Client: The target is a bacterial Ig-like domain-containing protein from Aliicoccus persicus.

Target sequence: MIKIIVLLLLATGVYGNDTDEGGEVNIEDDVVEDIDVDNEYIEVELEESVVGTDAEGITFTVINNHESSNLQGGAPYTLEYYDGEQWEDITPFDVFVMIAYIIEPGGSHEFTHIIRGEGEASLAPGDYRIIKIFSIADENGESESVEVIVPFEVVTE

Starting minibinder: QRLENILARPKDAYEPYGIVESTPEAIEEFKREIEDVLRTYPDLPSAIRLQLRQSIKDLETPNVRLFPAGPPRPQ

Predicted structure:
């Protein structure tokens, strides 16, 4: 049974460095990057990386290519917006449904995460990203954290 | 209230230590509870309503488990 527990809590500010450009970043499209996953066995697919200001959610699929280990996670995620200098945490909830996801070896799951908070008629245009933390057992049976970063762009239509 | 049986703060919703295999009956009961909340409280914030509806869809997949929640005291 799966009892590998590492650090599944606190999907906060995991990605908040803007150190490579030495300060102000010219806002061309240099924050529009590919999906980033820090584990060689885990893949993510995003069908639409550009959405309109009236979008309510973003949908991506997480794929577990590991041969034997389950990928495990919960409902929480972080949503960040690039304000031209830094990534700002704009996660729309402070409560989440009490469910867990178990993605078996070779399996996958399609996530849809809400990106617009209560009372917001529309999203600001710009660069956004979802950050989600999973865990997976390594070869020694010890839990390893897996950070998934899913960038997307919001545009006016 | 009923929302506290379904929703928790990130700290409490991230407790995978208690994840166990959920029976089909328990999953169906949890889905019904979510549906009841949606029906009973039509004035819920739209973002919460969307999260609840997405959770119902996720609960229809074999990938999802319930936390062994600490239920509130029954009345």

Consultant: Every structure and binding effect discussed here is computed, not measured.

Client: What happens when the binder's Gln54, a helix residue lying against target Thr112, goes to Asn?

Consultant: The mutant scores level with the starting design, which remains the incumbent. The shorter amide only grazes target Thr112 and Ile114, suggesting that little depends on this packing.

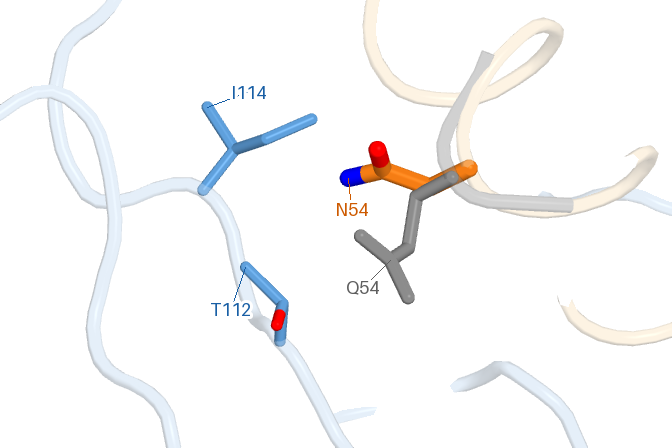
Gln54 to Asn near target Thr112 and Ile114, with the old side chain gray, the new one orange and target residues blue. These views use one predicted model apiece and draw its polar contacts as dashes; some don't hold up in repeat predictions, and the text doesn't count them.

Client: And Tyr14 to Glu with Phe30 to Trp? The loop tyrosine rests on target Pro76, and the helical phenylalanine on target Val97 and Ile99.

Consultant: Predicted affinity holds steady. Glu14 makes a backbone hydrogen bond with target Gly74, while Trp30 keeps only the Ile99 contact. The binder's Pro10 now meets target Pro76, perhaps making up for the missing ring.

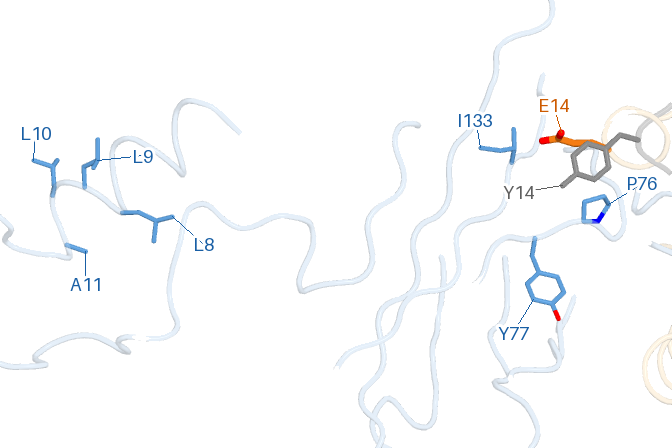
Tyr14 to Glu, with target residues including Pro76, Tyr77 and Ile133.

Client: Pro10 sits in a loop against target Asp94 and Phe96. How does Pro10 to Tyr fare?

Consultant: It ties with the incumbent. Tyr10 packs against target Pro76 and Phe96 and forms a backbone hydrogen bond with Asp94. There seems to be room for an aromatic ring, but no net reward.

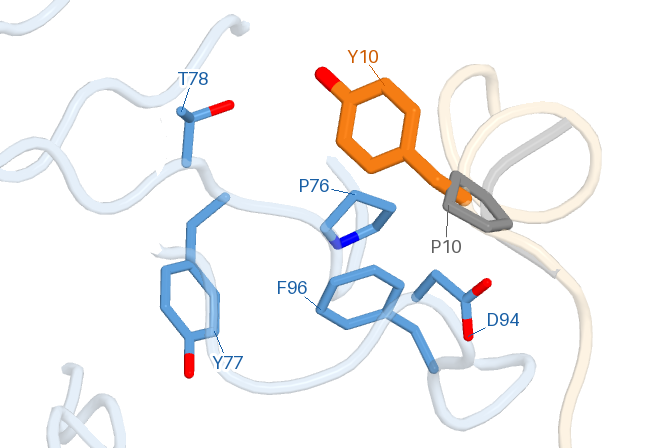
Pro10 to Tyr beside target Pro76, Asp94 and Phe96.

Client: What about Ala8 to Leu and Ala13 to Val? Ala8, in the first strand, bonds backbone to backbone with target Phe96 and touches Met98. Ala13, in the following loop, touches target Pro76.

Consultant: There is no real change in predicted affinity, though the binder shifts. Leu8 lies against target Val95, Phe96 and Val97, and Val13 has no lasting contact. The backbone bonds to target Met98 and Phe96 pass from binder Ile6 and Ala8 to Leu7 and Arg9, so the strand appears to slip by one residue and stay paired.

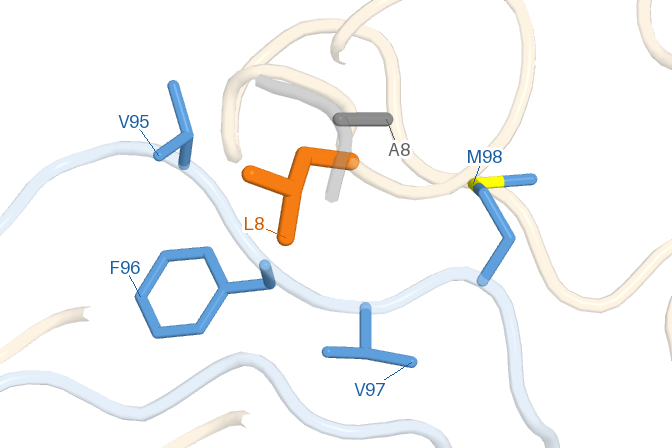
Ala8 to Leu along target Val95, Phe96, Val97 and Met98.

Client: Suppose we combine Pro10 to Ala, next to target Asp94 and Phe96, with Ala13 to Gln, next to target Pro76?

Consultant: That mutant scores about the same as the incumbent. Ala10 packs on target Pro76 and Phe96, and Gln13 keeps Pro76 while hydrogen bonding to the Phe96 backbone. An extra polar bond may gain little when it replaces bonds to water.

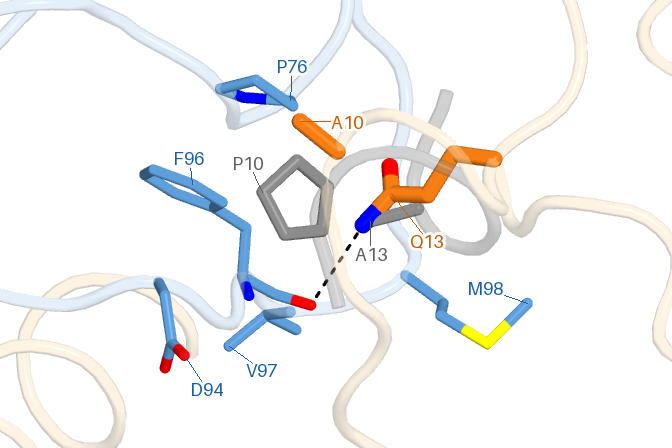
Pro10 to Ala and Ala13 to Gln around target Pro76, Asp94 and Phe96.

Client: In the second strand, Arg65 pairs its backbone with target Ala100 and leans on Ile102. What does Arg65 to Lys do?

Consultant: Predicted affinity neither rises nor falls. The pose moves and the Ile102 packing goes, but Lys65 keeps the backbone bond, which may be the more important contribution.

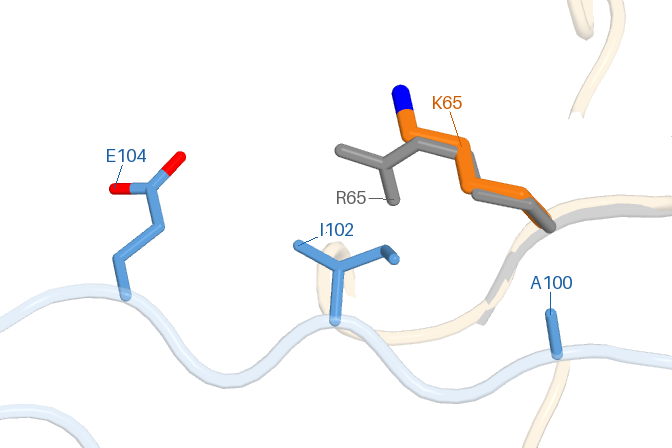
Arg65 to Lys near target Ala100, Ile102 and Glu104.

Client: And Leu50 to Tyr, where the third helix meets target Glu56 and Ile114?

Consultant: The two designs come out even. Tyr50 keeps target Ile114 and trades Glu56 for Thr112, so this spot appears to accommodate a larger side chain.

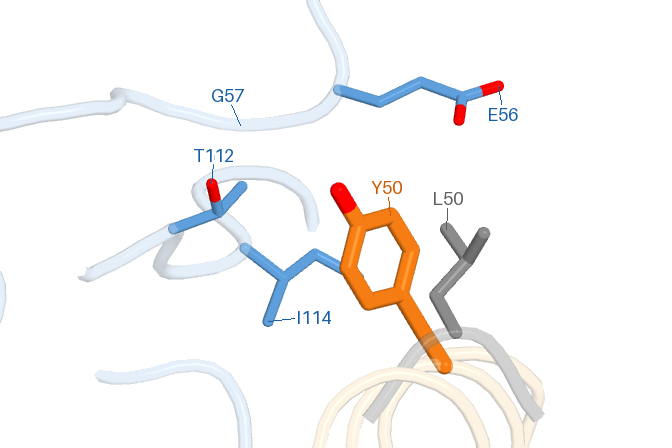
Leu50 to Tyr among target Glu56, Thr112 and Ile114.

Client: How about Arg9 to Glu with Pro16 to Thr? Arg9 forms a salt bridge from the first strand to target Asp94, and Pro16, in a loop, just brushes target Gln72.

Consultant: The mutant scores alongside the incumbent, so we still hold the starting sequence. Glu9 only skims target Asp94 and Val95, Thr16 makes no steady contact, and binder Gln54 leaves target Thr112. Since even charge reversal is tolerated, the salt bridge probably adds little.

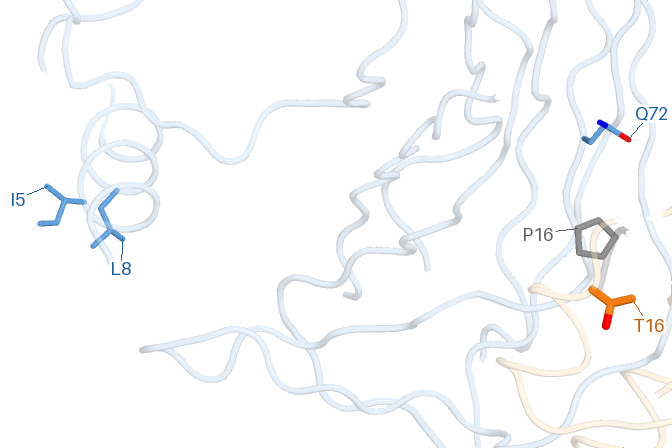
Pro16 to Thr, with target Ile5, Leu8 and Gln72.

Client: Take Arg9 to Pro with Ala13 to Phe, again altering the bridge to target Asp94 and the contact with target Pro76.

Consultant: Predicted affinity rises, and this mutant becomes the incumbent. Phe13 spreads across target Pro76, Phe96, Val97 and Met98, whereas Pro9 hardly reaches Asp94 and Val95. Binder Gln54 and Asp58 lose target Thr112 and His109, respectively. Covering a hydrophobic patch with a broad ring could explain the gain, though proline may also help by stiffening the backbone.

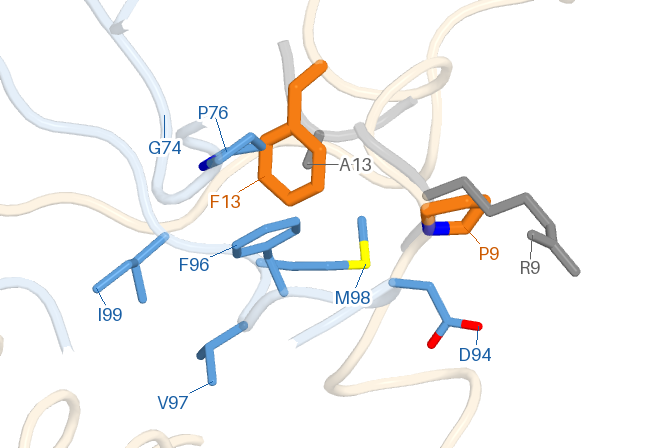
Arg9 to Pro and Ala13 to Phe near target Pro76, Asp94, Phe96 and Met98, with the old binder overlaid on the new pose.

Client: What of Ile6 to Leu and Ala8 to Asp? Their backbones bond to target Met98 and Phe96, respectively, and Ala8 also touches Met98.

Consultant: The mutant scores far below the incumbent. The binder shifts, neither new residue holds a contact, and binder Pro10 and Phe13 come off target Phe96. Aspartate is a plausible cause, being a poor strand former and a charge beside nonpolar side chains, but Leu6 may share the blame.

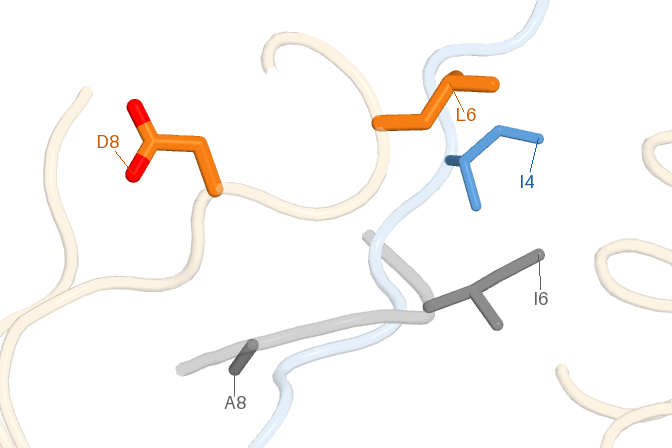
Ile6 to Leu and Ala8 to Asp with target Ile4, the old binder overlaid on the new pose.

Client: In the third helix, consider Gln51 to Arg and Leu59 to Phe. Gln51 packs on target Phe93, Phe96 and Val97 and hydrogen bonds to the backbone of Val95 and Val97. Leu59 touches target Ile99.

Consultant: Predicted affinity falls sharply. Arg51 retains target Phe93 and hydrogen bonds to Tyr77, but the bonds to the target's backbone are gone. Phe59 still meets Ile99. Glutamine's amide can both donate and accept hydrogen bonds, which arginine's side chain cannot, so that loss is the likelier cause, although the mutations are not separated.

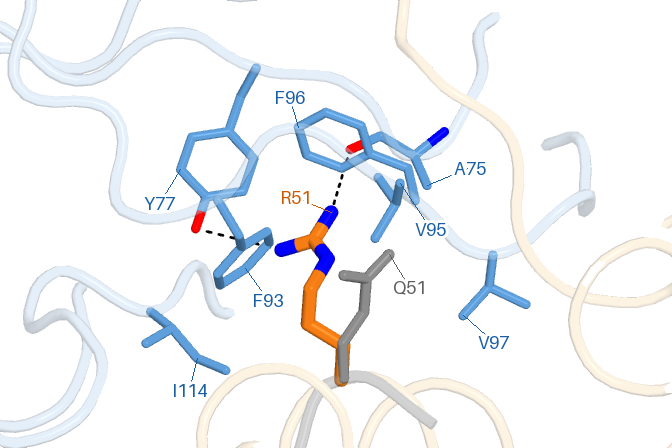
Gln51 to Arg among target Tyr77, Phe93, Val95 and Val97.

Client: Pro68 lies in a loop and only glances off target Met98. What comes of Pro68 to Lys?

Consultant: This one scores above the incumbent and takes its place, keeping Pro9 and Phe13. Lys68 has no stable target contact. Elsewhere, binder Leu50 and Gln54 regain target Glu56 and Thr112, and binder Ser46 loses a hydrogen bond to target Glu118. The contacts offer no clear explanation; a freer backbone or attraction to this acidic target might contribute.

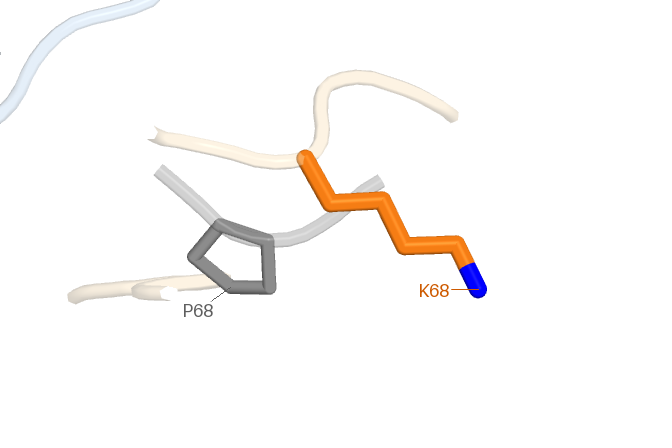
Pro68 to Lys, with no target residue near enough to draw.

Client: And Leu7 to Tyr with Pro9 to Val, both in the first strand? Leu7 covers target Val95, Phe96 and Val97, while Pro9 is in faint contact with Asp94 and Val95.

Consultant: There is a large fall in predicted affinity. Tyr7 keeps the same partners, and Val9 bonds to the backbone of target Phe96 and packs on Met98. However, the pose shifts, binder Pro10 loses Phe96, and Phe13 loses both Pro76 and Phe96. Either mutation may push the strand into a position that pulls the following loop off its patch.

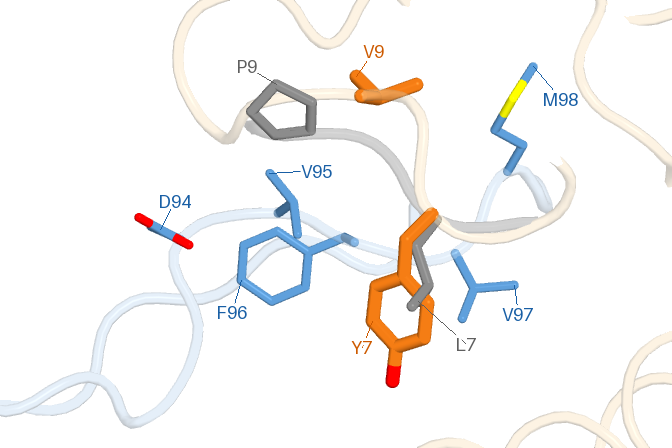
Leu7 to Tyr and Pro9 to Val along target Asp94 through Met98.

Client: What about Pro10 to Ala with Phe67 to Val? Pro10 now touches target Pro76 and Phe96. Phe67, just past the second strand, bonds to the backbone of target Met98 and packs on Met98, Ile99 and Ala100.

Consultant: Predicted affinity rises, and both mutations join the incumbent. Ala10 and Val67 preserve those contacts, while binder Glu15 gains target Ser135 and binder Tyr17 gains target Gly74 and Ala100. Valine suits an extended backbone and may leave Tyr17 more room. Ala10 brought no gain earlier, but it had a different partner mutation, so the credit stays uncertain.

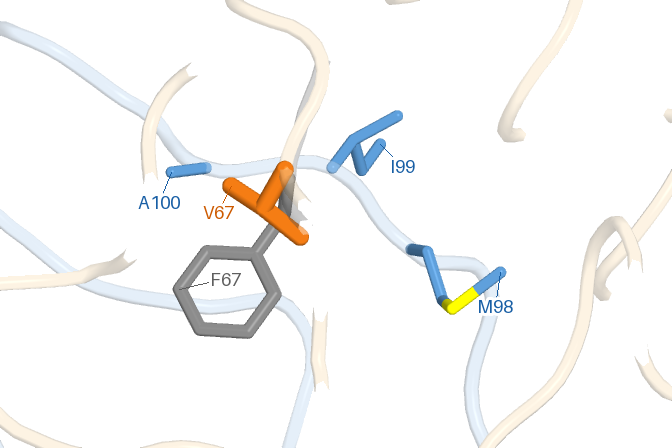
Phe67 to Val against target Met98, Ile99 and Ala100.

Client: How do Ala8 to Gly and Arg65 to Ala compare? The old residues bond to the backbones of target Phe96 and Ala100, and pack on Met98 and Ile102, respectively.

Consultant: Together they score below the incumbent. Both backbone bonds survive, but both packing contacts vanish, and binder Glu15 leaves target Ser135. Lys65 gave up Ile102 without penalty, which points tentatively to glycine loosening the first strand.

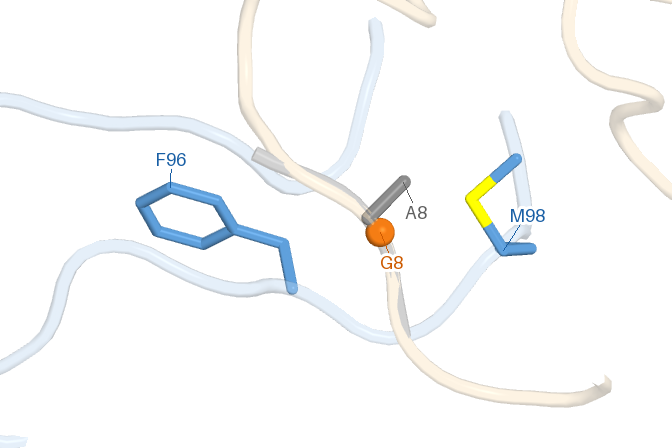
Ala8 to Gly beside target Phe96 and Met98.

Client: And Ile6 to Val alone, at the backbone bond to target Met98?

Consultant: Predicted affinity is essentially unchanged. Val6 keeps the bond, and binder Phe30 picks up target Met98. Both side chains branch at the beta carbon, and the extra carbon of isoleucine seems unnecessary.

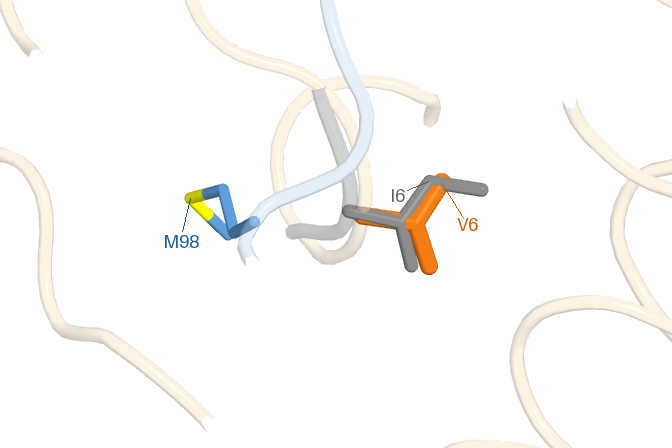
Ile6 to Val next to target Met98.

Client: What follows from Leu50 to Ile and Gln54 to Arg? Leu50 lies on target Glu56 and Ile114, and Gln54 on target Thr112.

Consultant: The mutant draws with the incumbent. Ile50 keeps only Ile114, and Arg54 still packs on Thr112. Nearby, binder Pro45 loses target Glu118, and Ser46 rearranges its bonding to that residue. As with Tyr50 and Asn54, this part of the helix looks permissive.

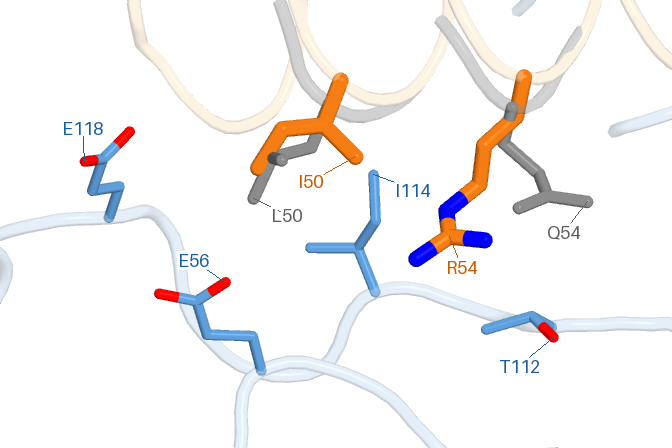
Leu50 to Ile and Gln54 to Arg near target Glu56, Thr112, Ile114 and Glu118.

Client: Consider Leu66 to Asn with Val67 to Ala. Leu66, in the second strand, scarcely meets target Met98 and Ile99. Val67 bonds to the Met98 backbone and packs on Met98, Ile99 and Ala100.

Consultant: It scores well below the incumbent, a steep drop. Ala67 retains the same partners and Asn66 grazes target Met98 and Ala100, so the local contacts explain little. Binder Tyr17 loses target Ala100, and Glu15 and Leu50 also shed contacts. Two smaller residues less suited to strands may weaken the support for this region.

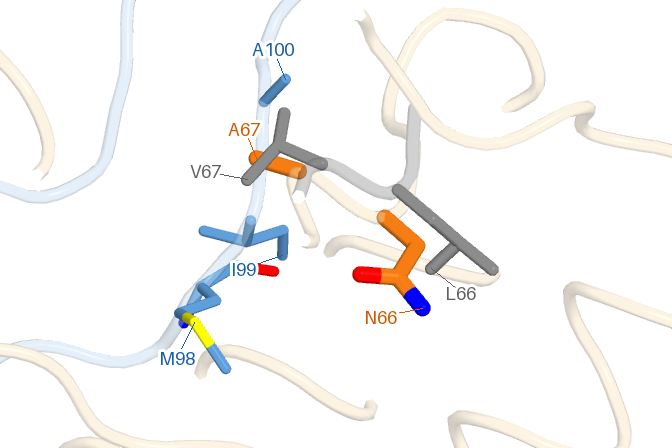
Leu66 to Asn and Val67 to Ala by target Met98, Ile99 and Ala100, with the old binder overlaid on the new pose.

Client: And Ala8 to Met with Ser55 to Ala? Ala8 pairs with target Phe96 and touches Met98, while Ser55, in the third helix, touches target Val97.

Consultant: Predicted affinity stays put, and so does the incumbent. Both new residues keep the old contacts, with some reshuffling elsewhere. Position 8 seems to accept a longer nonpolar side chain, and the hydroxyl at 55 looks dispensable.

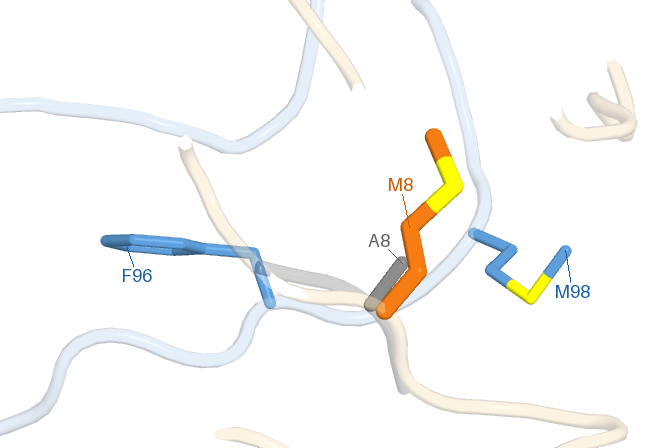
Ala8 to Met beside target Phe96 and Met98.

Client: Which design is best overall?

Consultant: The one carrying Arg9 to Pro, Pro10 to Ala, Ala13 to Phe, Phe67 to Val and Pro68 to Lys. It scores far above the start, with a confidently predicted interface.

Final sequence: QRLENILAPAKDFYEPYGIVESTPEAIEEFKREIEDVLRTYPDLPSAIRLQLRQSIKDLETPNVRLVKAGPPRPQ

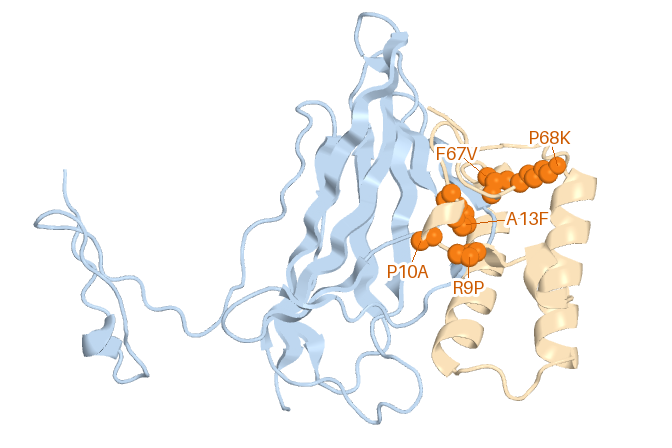
The whole final complex, target pale blue and binder pale orange, with side chains that differ from the start as orange spheres.

Client: So what does this target want from a binder?

Consultant: The predictions favor backbone pairing along the target's largely hydrophobic stretch from Val95 to Ile102, through binder positions 6, 8, 63, 65 and 67. They favor Ile or Val at 6, Leu at 7, a nonpolar side chain at 8, and Leu66 followed by Val67. Phe13, in company with Pro9, covers target Pro76, Phe96 and Met98, and Gln51 supplies an amide for the backbone of target Val95 and Val97. Lysine is preferred to proline at 68, while positions 10, 50 and 54 are tolerant and the salt bridge from 9 appears expendable.

The combinations to avoid are Leu6 with Asp8, Tyr7 with Val9, Gly8 with Ala65, Arg51 with Phe59, and Asn66 with Ala67. Each lowers predicted affinity as a pair, so individual blame is uncertain, but together they argue for keeping the paired strands well supported and the hydrophobic patch covered.